The target was a GCN5 family acetyltransferase from Actinomycetes.

Target sequence: MRIAGAAVTLREFDRDDTGRAHDIVGDPRVTDQLSFDAKSLEEAEFMVAGIVERAHREPRTEFYLAVDHGGALVGFVRLGLAGVHAAKLGYAIRADRWGRGHATDAVRTVLGLGFGVLNLRRISAAIGPDNLASVAVVERLGFTREGRIRDHVFTNGAWRDSILYSLLQPEWEAAARGSRPR

Starting minibinder sequence: MRTVTVTKDEVKRFYREVLGEDLSDEELERRFRESAAYEFYKEHEGEELKITPEDERKLAVLKRMYERDDDPIFQDDGFLVALLRDILRRSR

The predicted pose of the binder on its target:
């Protein structure tokens, strides 16, 4: 699939993306804010291969999409389905592309897939407490903080908490109509 | 290099090695029956996998990825199935 945002395009990963994916998931500046350790090139190859394999499953339960800007792979955004009506959101942008609104545009675009196409009721994100940039993205998009999950993730040799955020379909629909009178 | 025939037992052995080493036989069977590796076995039963020493090394890398990371993306047998499909294509 290919979905146009305001500045970015979401597209399917393919096996040829491995090197450029590694520029993202192999960079500790990026992965220190995620739920997994930095990946070697070979580990990134397995990761991309798994993403491609899961994208072909019926029924499809994971939408792990490449974020493309001007033909460059600048990040990824993921909806992992949790049952029929819910999904978990994940996203990352390449460190040298931070501060350009790409994360916000990618997340906004994938919310359209989740709520508008997949008809999900709820999308959640678990974000590290010190990942202020990611918190700002979801708060800007209208997510509600639900609480703190203690010892949620083991990365870089330590346990850390996550802050749980969520957005509900009616809230998204209201925001999508934001320029229209109620 | 070793040649392995695609059978339920052989594919389950790969699955256990990378994803289920600590599971009881009962839990392994239950999880394997619901896995993409099980679908791979059914699709390709009787075909041959020509497994090189490089493929064995890749299986070890995959096992370590699974053991190290709790993220749901790394708790799925998609990595294993992708590797088995690559081996199968090279073996034909």
């Amino acid at each position: 699939m290919r979905i146009a945002g305001a500045a970015v395009t979401l597209r399917e990963f393919d096996r040829d993306d491995t090197g450029r994916a590694h520029d993202i998931v192999g960079d500790p500046r990026v992965t220190d804010q995620l739920s997994f350790d930095a990946k070697s090139l070979e580990e990134a190859e397995f990761m991309v291969a798994g993403i491609v394999e899961r994208a072909h499953r019926e029924p499809r339960t994971e939408f792990y999409l490449a974020v493309d800007h001007g033909g460059a792979l600048v990040g990824f955004v993921r909806l992992g389905l949790a049952g029929v009506h819910a999904a978990k959101l994940g996203y990352a942008i390449r460190a040298d592309r931070w501060g350009r609104g790409h994360a916000t545009d990618a997340v906004r675009t994938v919310l359209g897939l989740g709520f508008g196409v997949l008809n999900l009721r709820r999308i959640s994100a678990a974000i590290g407490p010190d990942n202020l940039a990611s918190v700002a993205v979801v708060e800007r998009l209208g997510f509600t903080r639900e609480g703190r999950i203690r010892d949620h993730v083991f990365t870089n040799g330590a346990w850390r908490d996550s802050i749980l955020y969520s957005l509900l379909q009616p809230e998204w629909e209201a925001a999508a109509r934001g320029s229209r009178p109620r | 290099m070793r040649t392995v025939t695609v059978t339920k037992d052989e594919v389950k052995r790969f699955y256990r090695e990378v994803l289920g080493e600590d599971l009881s036989d009962e839990e392994l069977e239950r999880r394997f029956r619901e896995s993409a590796a099980y679908e791979f076995y059914k699709e390709h039963e009787g075909e041959e996998l020509k497994i090189t020493p490089e493929d064995e090394r890749k299986l070890a890398v995959l096992k370590r990825m699974y053991e190290r990371d709790d993220d749901p993306i790394f708790q799925d047998d998609g990595f294993l199935v992708a590797l088995l499909r690559d081996i199968l294509r090279r073996s034909r």

All structures and binding outcomes described here were computational predictions, not measurements.

## Mutant 1: D70S

The binder mutation D70S ranked better than the starting design and became the incumbent. The loop aspartate had only grazed target F154 and W159, whereas serine hydrogen-bonded to the F154 backbone. A small, neutral hydroxyl probably suited this aromatic neighborhood better than a carboxylate. Binder D69 also gained packing against target F36 and a hydrogen bond to the target D37 backbone, and binder R85 formed a salt bridge with target E53.

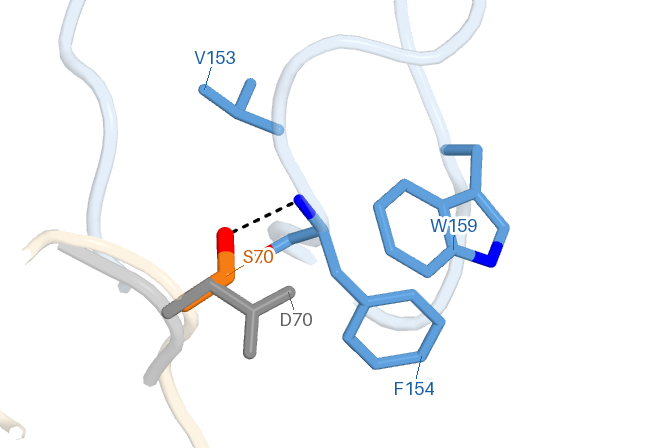
D70S beside target V153, F154 and W159, with the old side chain in gray, the new one in orange and target residues in blue. Only one of the repeated predictions is pictured each time, with dashes for its possible hydrogen bonds; some don't hold up in repeat predictions, and the text doesn't count them.

## Mutant 2: R57N

R57N reduced predicted binding and was not kept. In binder helix 4, the arginine had formed a salt bridge with target E42, but asparagine made no lasting contact, presumably lacking both the reach and the charge. The bridge between binder R85 and target E53 also disappeared.

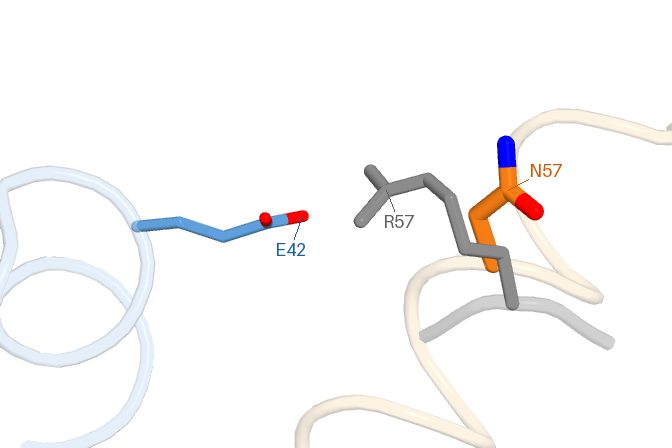
Binder mutation R57N near target E42.

## Mutant 3: E34N+D69N+R89K

E34N+D69N+R89K ranked far worse than the incumbent, and the complex could not be modelled reliably. Binder E34 and R89 had made no persistent target contacts. Loop residue D69 had packed against target F36, hydrogen-bonded to the D37 backbone and paired with K39. Losing its charge was a possible cause, but the effects of the mutations could not be separated.

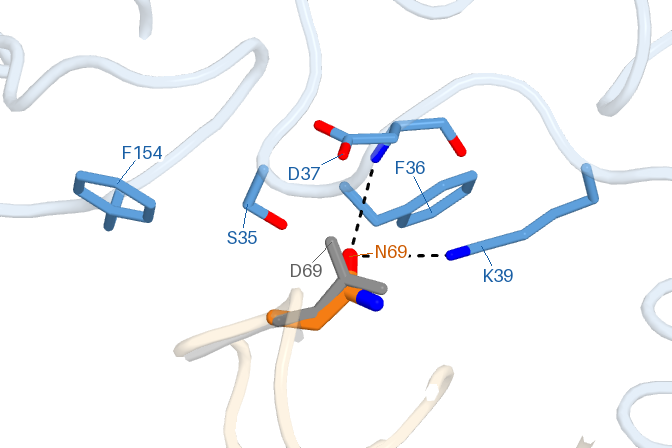
D69N among target S35, F36, D37, K39 and F154.

## Mutant 4: F74M

F74M gave a predicted loss, so the incumbent stood. The phenylalanine in the binder loop had rested against target F36, K39 and M47. Methionine kept F36 and M47 but lost K39, and new packing between binder I73 and target E62 did not compensate. A broad, rigid ring probably filled this site better than a flexible chain.

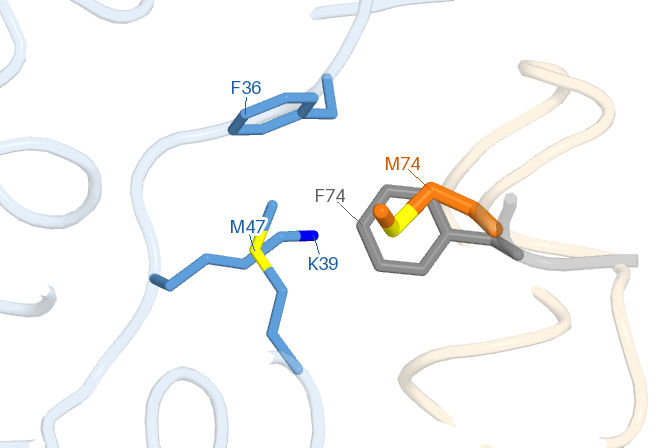
F74M with target F36, K39 and M47.

## Mutant 5: R68Q+S70W+L83I

Predicted binding was sharply reduced by R68Q+S70W+L83I, which left no dependable model of the complex. Binder R68, at the end of helix 4, had formed salt bridges with target D37 and E43, while binder L83 had no stable target contact. Glutamine removed the bridging charge, and tryptophan may have been too bulky where serine had met the target F154 backbone.

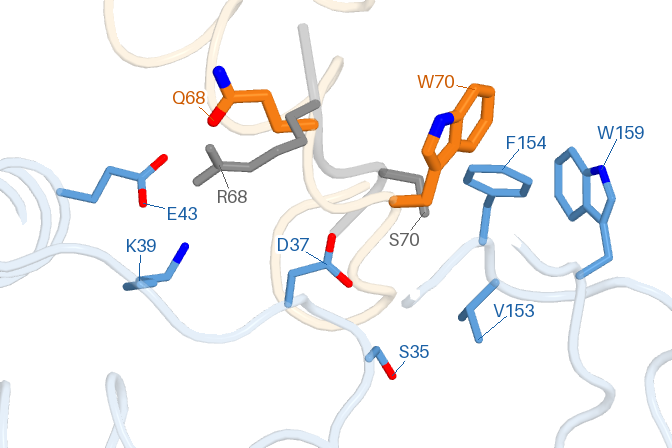
R68Q+S70W near target D37, K39, E43, F154 and W159.

## Mutant 6: D69I+D77Q+G78H

D69I+D77Q+G78H produced a large predicted loss, and the binder's placement became uncertain. The mutations removed the charges that had paired binder D69 with target K39 and binder D77 with target R57. Binder G78, in helix 5, had lain close to target G50, E53, R54 and R57, so histidine may also have crowded that surface.

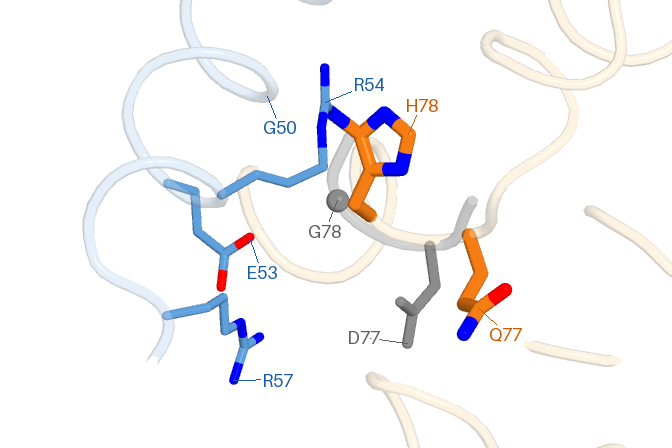
D77Q+G78H facing target G50, E53, R54 and R57.

## Mutant 7: V61K+S70M+D71Q

V61K+S70M+D71Q ranked far worse and yielded no reliable bound structure. Binder V61, in helix 4, had packed against target F46, while binder S70 and D71 had hydrogen-bonded to the target's F154 backbone and S35, respectively. A charge at a nonpolar contact, the missing serine hydroxyl or the longer side chain at position 71 could each have contributed.

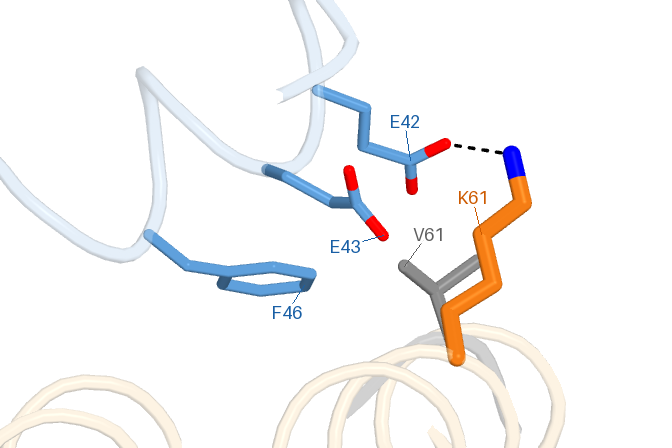
V61K beside target E42, E43 and F46.

## Mutant 8: K58H+V61K+S70M

With K58H+V61K+S70M, predicted binding was greatly reduced and the binding mode was unresolved. Binder K58 and V61 had both lain against target F46, so this helix 4 patch changed along with the loop serine. The recurrence of V61K+S70M from mutant 7 cast suspicion on that pair without singling out either mutation.

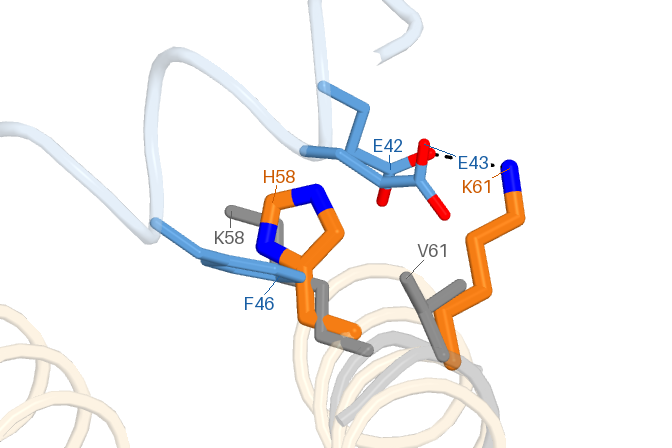
K58H+V61K around target E42, E43 and F46.

## Mutant 9: V61I+S70D+D86L

V61I+S70D+D86L ranked far worse, with no trustworthy placement on the target. It enlarged a side chain facing target F46, reversed D70S and removed the helix 5 carboxylate that had paired with target R15. Because the starting design had formed an interface with D70, the reversal alone seemed unlikely to explain the whole result.

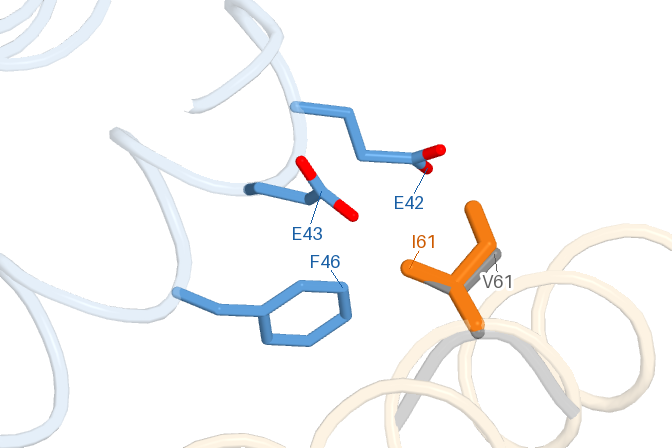
V61I overlaid on the incumbent's pose, with target E42, E43 and F46.

## Mutant 10: L62Q

L62Q left predicted binding essentially unchanged, and the incumbent was retained. Glutamine packed against target F46 as leucine had, suggesting that its methylene groups were enough at this helix 4 position. Elsewhere, binder R68 gained packing against target D37, while binder F79 lost its packing against target M47 and G50.

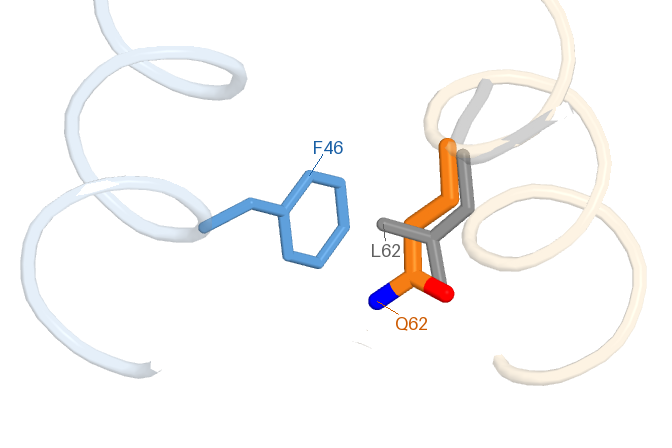
L62Q next to target F46.

## Mutant 11: A36W+D69R+F74V

A36W+D69R+F74V caused a large predicted loss, and no credible complex emerged. Arginine put a positive charge where binder D69 had paired with target K39, which may have caused repulsion. Valine removed the ring that had met target F36, K39 and M47. Tryptophan added considerable bulk in helix 3, where binder A36 had just brushed target E53 and R57.

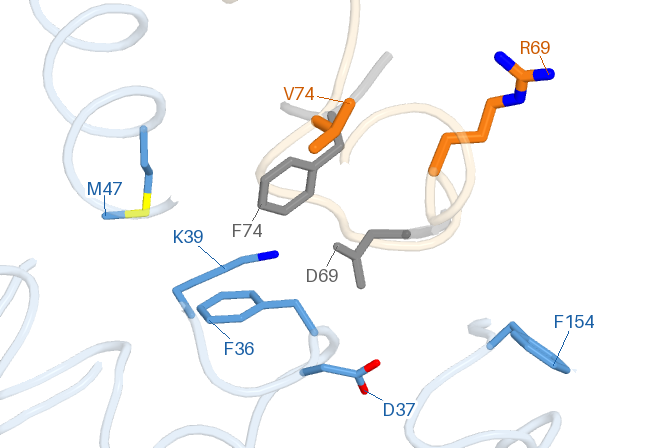
D69R+F74V with target F36, D37, K39, M47 and F154.

## Mutant 12: A36I+R68A+D69T

A36I+R68A+D69T ranked far worse and could not be positioned with confidence. Binder R68 and D69 had together complemented the charges of target D37, E43 and K39. Neutralizing both may have loosened the junction between helix 4 and the loop, although the larger side chain at binder position 36 could also have mattered.

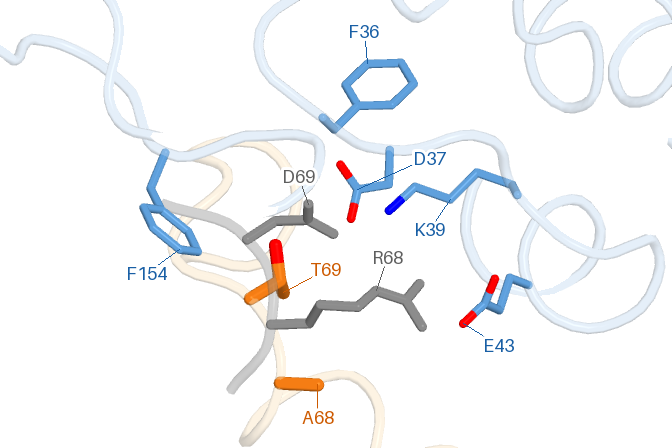
R68A+D69T near target F36, D37, K39, E43 and F154.

## Mutant 13: A36T

A36T on its own reduced predicted binding and was discarded. Where alanine had scarcely reached target E53 and R57, threonine packed against both and hydrogen-bonded to that arginine. Binder R85 also gained packing against target E53. These added contacts did not explain the loss, though a β-branched residue may have fitted poorly in helix 3.

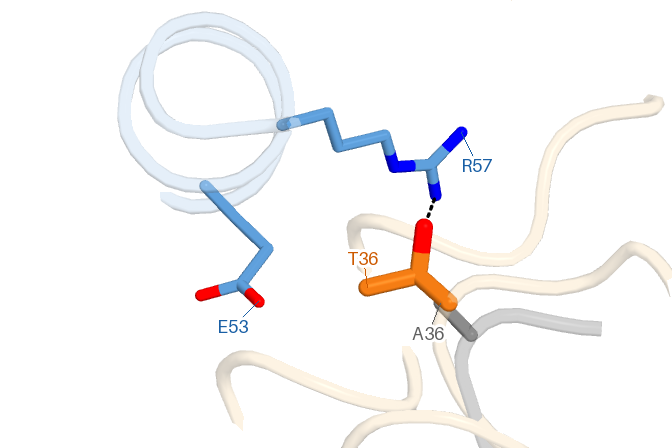
A36T beside target E53 and R57.

## Mutant 14: E47K+D69N+F79G

E47K+D69N+F79G improved predicted binding, and these mutations joined D70S in the new incumbent. Binder N69 kept the contacts with target F36 and the D37 backbone, and replaced the salt bridge to target K39 with a hydrogen bond. It also no longer placed a negative charge near target D37, which may have relieved repulsion. However, D69N had been part of mutant 3, so any benefit apparently depended on context.

In helix 5, F79G gave up packing against target F46, M47 and G50, leaving only glancing contact, while binder position 47 remained off the interface. Binder V61 regained packing against target E42, and binder M65 lost target F46. No single mutation could be credited.

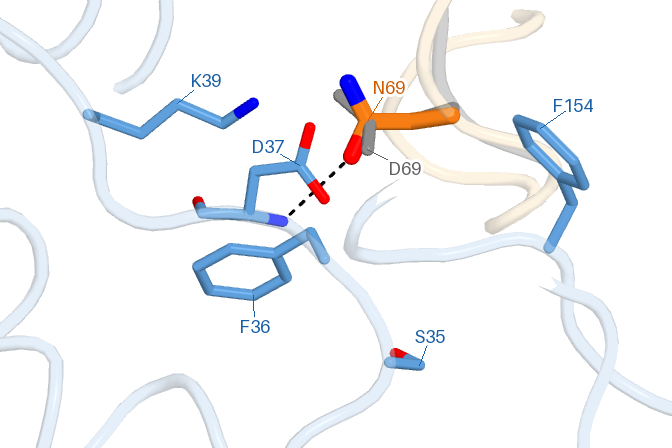
D69N with target S35, F36, D37, K39 and F154.

## Mutant 15: L23D+E48K+Y66K

L23D+E48K+Y66K brought a large predicted gain and was carried into the incumbent. These binder positions, in a loop, strand 2 and helix 4, respectively, made no sustained target contact before or after mutation. Elsewhere, binder M65 regained target F46, binder N69 added a hydrogen bond to target D37, and binder I73 packed against target M47, while binder V61 lost target E42. The effect was probably indirect, perhaps through the binder's conformation or charge distribution, and the contacts did not reveal which mutation was responsible.

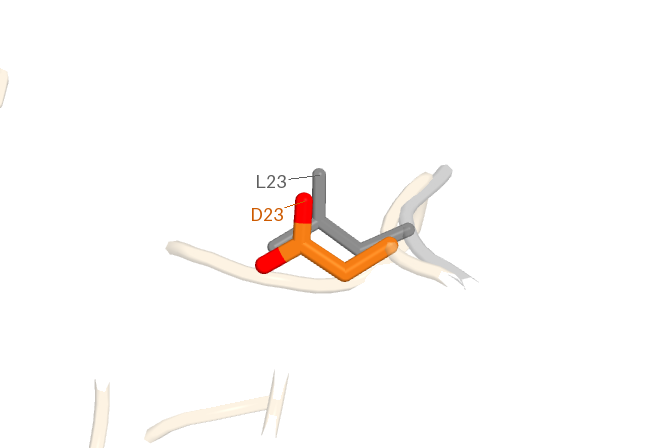
L23D in the binder, with no target residue near enough to be drawn.

## Mutant 16: A36S+R68S+D71F

A36S+R68S+D71F ranked far worse than the updated incumbent. Serine at binder position 68 lost the salt bridges to target D37 and E43. Binder F71 packed against target S35 and V153 but lacked the aspartate's hydrogen bond to S35. Binder N69 also lost its hydrogen bonds to target D37, and binder I73 lost target M47. Disruption of this polar network probably outweighed a new hydrogen bond from binder S36 to target R57.

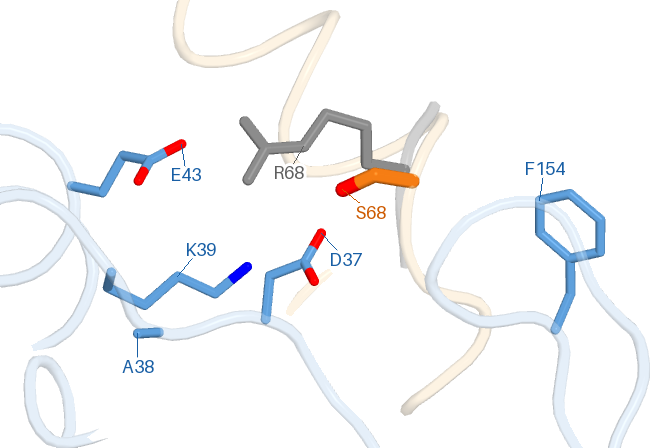
R68S near target D37, A38, K39, E43 and F154.

## Mutant 17: R68I+F74V+G78K

For R68I+F74V+G78K, predicted binding was strongly reduced, and the bound arrangement was too uncertain to interpret. The binder lost both the arginine that had bridged to target D37 and E43 and the ring that had met target F36, K39 and M47. Lysine at binder position 78 may additionally have been crowded or repelled by target R54 and R57.

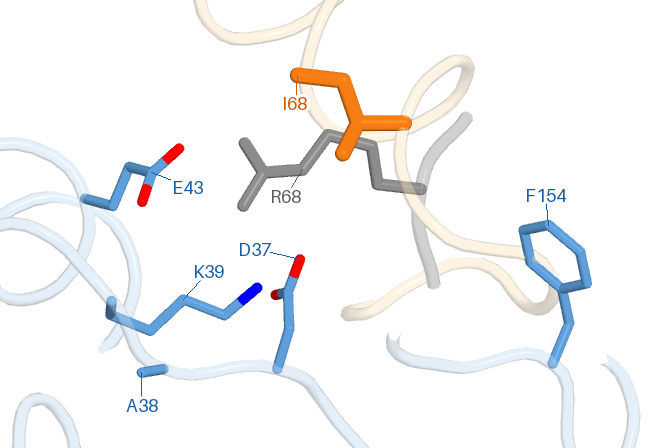
R68I overlaid on the incumbent's pose, with target D37, A38, K39, E43 and F154.

## Mutant 18: A36S+S70N+I73A

A36S+S70N+I73A ranked worse and was not adopted. Binder S36 again hydrogen-bonded to target R57. Binder N70 kept a hydrogen bond to the target F154 backbone and also reached the H152 backbone and V153. Alanine at loop position 73, however, gave up packing against target M47 and Y64, and binder N69 lost its bond to the target D37 backbone. The new contacts apparently did not offset these losses.

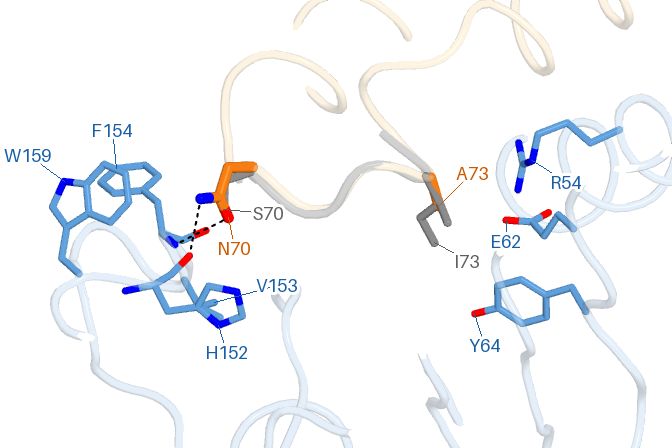
S70N+I73A with target R54, Y64, H152, V153 and F154.

## Final design

The best design was mutant 15, which carried L23D+E47K+E48K+Y66K+D69N+D70S+F79G. It ranked far better than the starting design, and its interface was predicted with confidence.

Final sequence: MRTVTVTKDEVKRFYREVLGEDDSDEELERRFRESAAYEFYKEHEGKKLKITPEDERKLAVLKRMKERNSDPIFQDDGGLVALLRDILRRSR

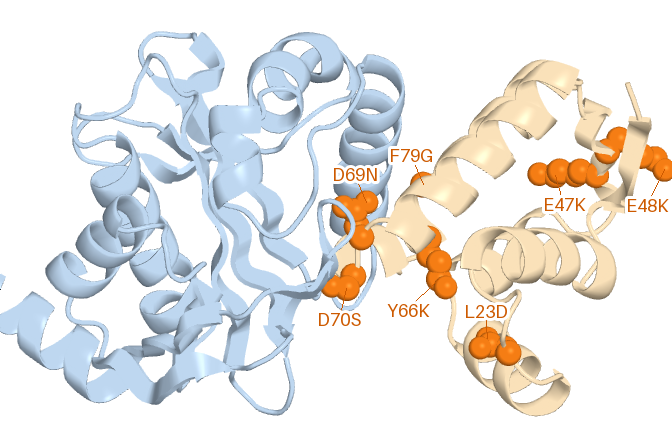
The final complex, with the target in pale blue, the binder in pale orange and side chains that differ from the start as orange spheres.

## What the predictions favored

The predictions favored a precisely fitted polar segment at binder positions 68 to 71. Arginine at 68 paired with target D37 and E43, asparagine or aspartate at 69 engaged target D37 and K39, serine at 70 reached the target F154 backbone, and aspartate at 71 bonded to target S35. Of these, only the serine's benefit was isolated. Alongside them, hydrophobic binder residues I73 and F74 covered target F36, M47 and Y64, with phenylalanine preferred to methionine at 74.

In helix 4, binder K58, V61, L62 and M65 surrounded target F46, with glutamine tolerated at 62, and the long, positive binder R57 was favored opposite target E42. In and just before helix 5, binder D76, D77 and D86 complemented target R54, R57 and R15, while binder R85 paired with target E53. Alanine was preferred at binder position 36 and glycine was retained at 78, whereas the ring at 79 was dispensable in the combination tested.

The predictions argued against removing binder R57, R68 or the hydrophobic loop side chains, and against lysine at 61 or bulk at 36, 70 and 78, although much of that evidence came from combined mutations. Extra contacts did not guarantee a better ranking, and the largest predicted gain came from positions outside the interface.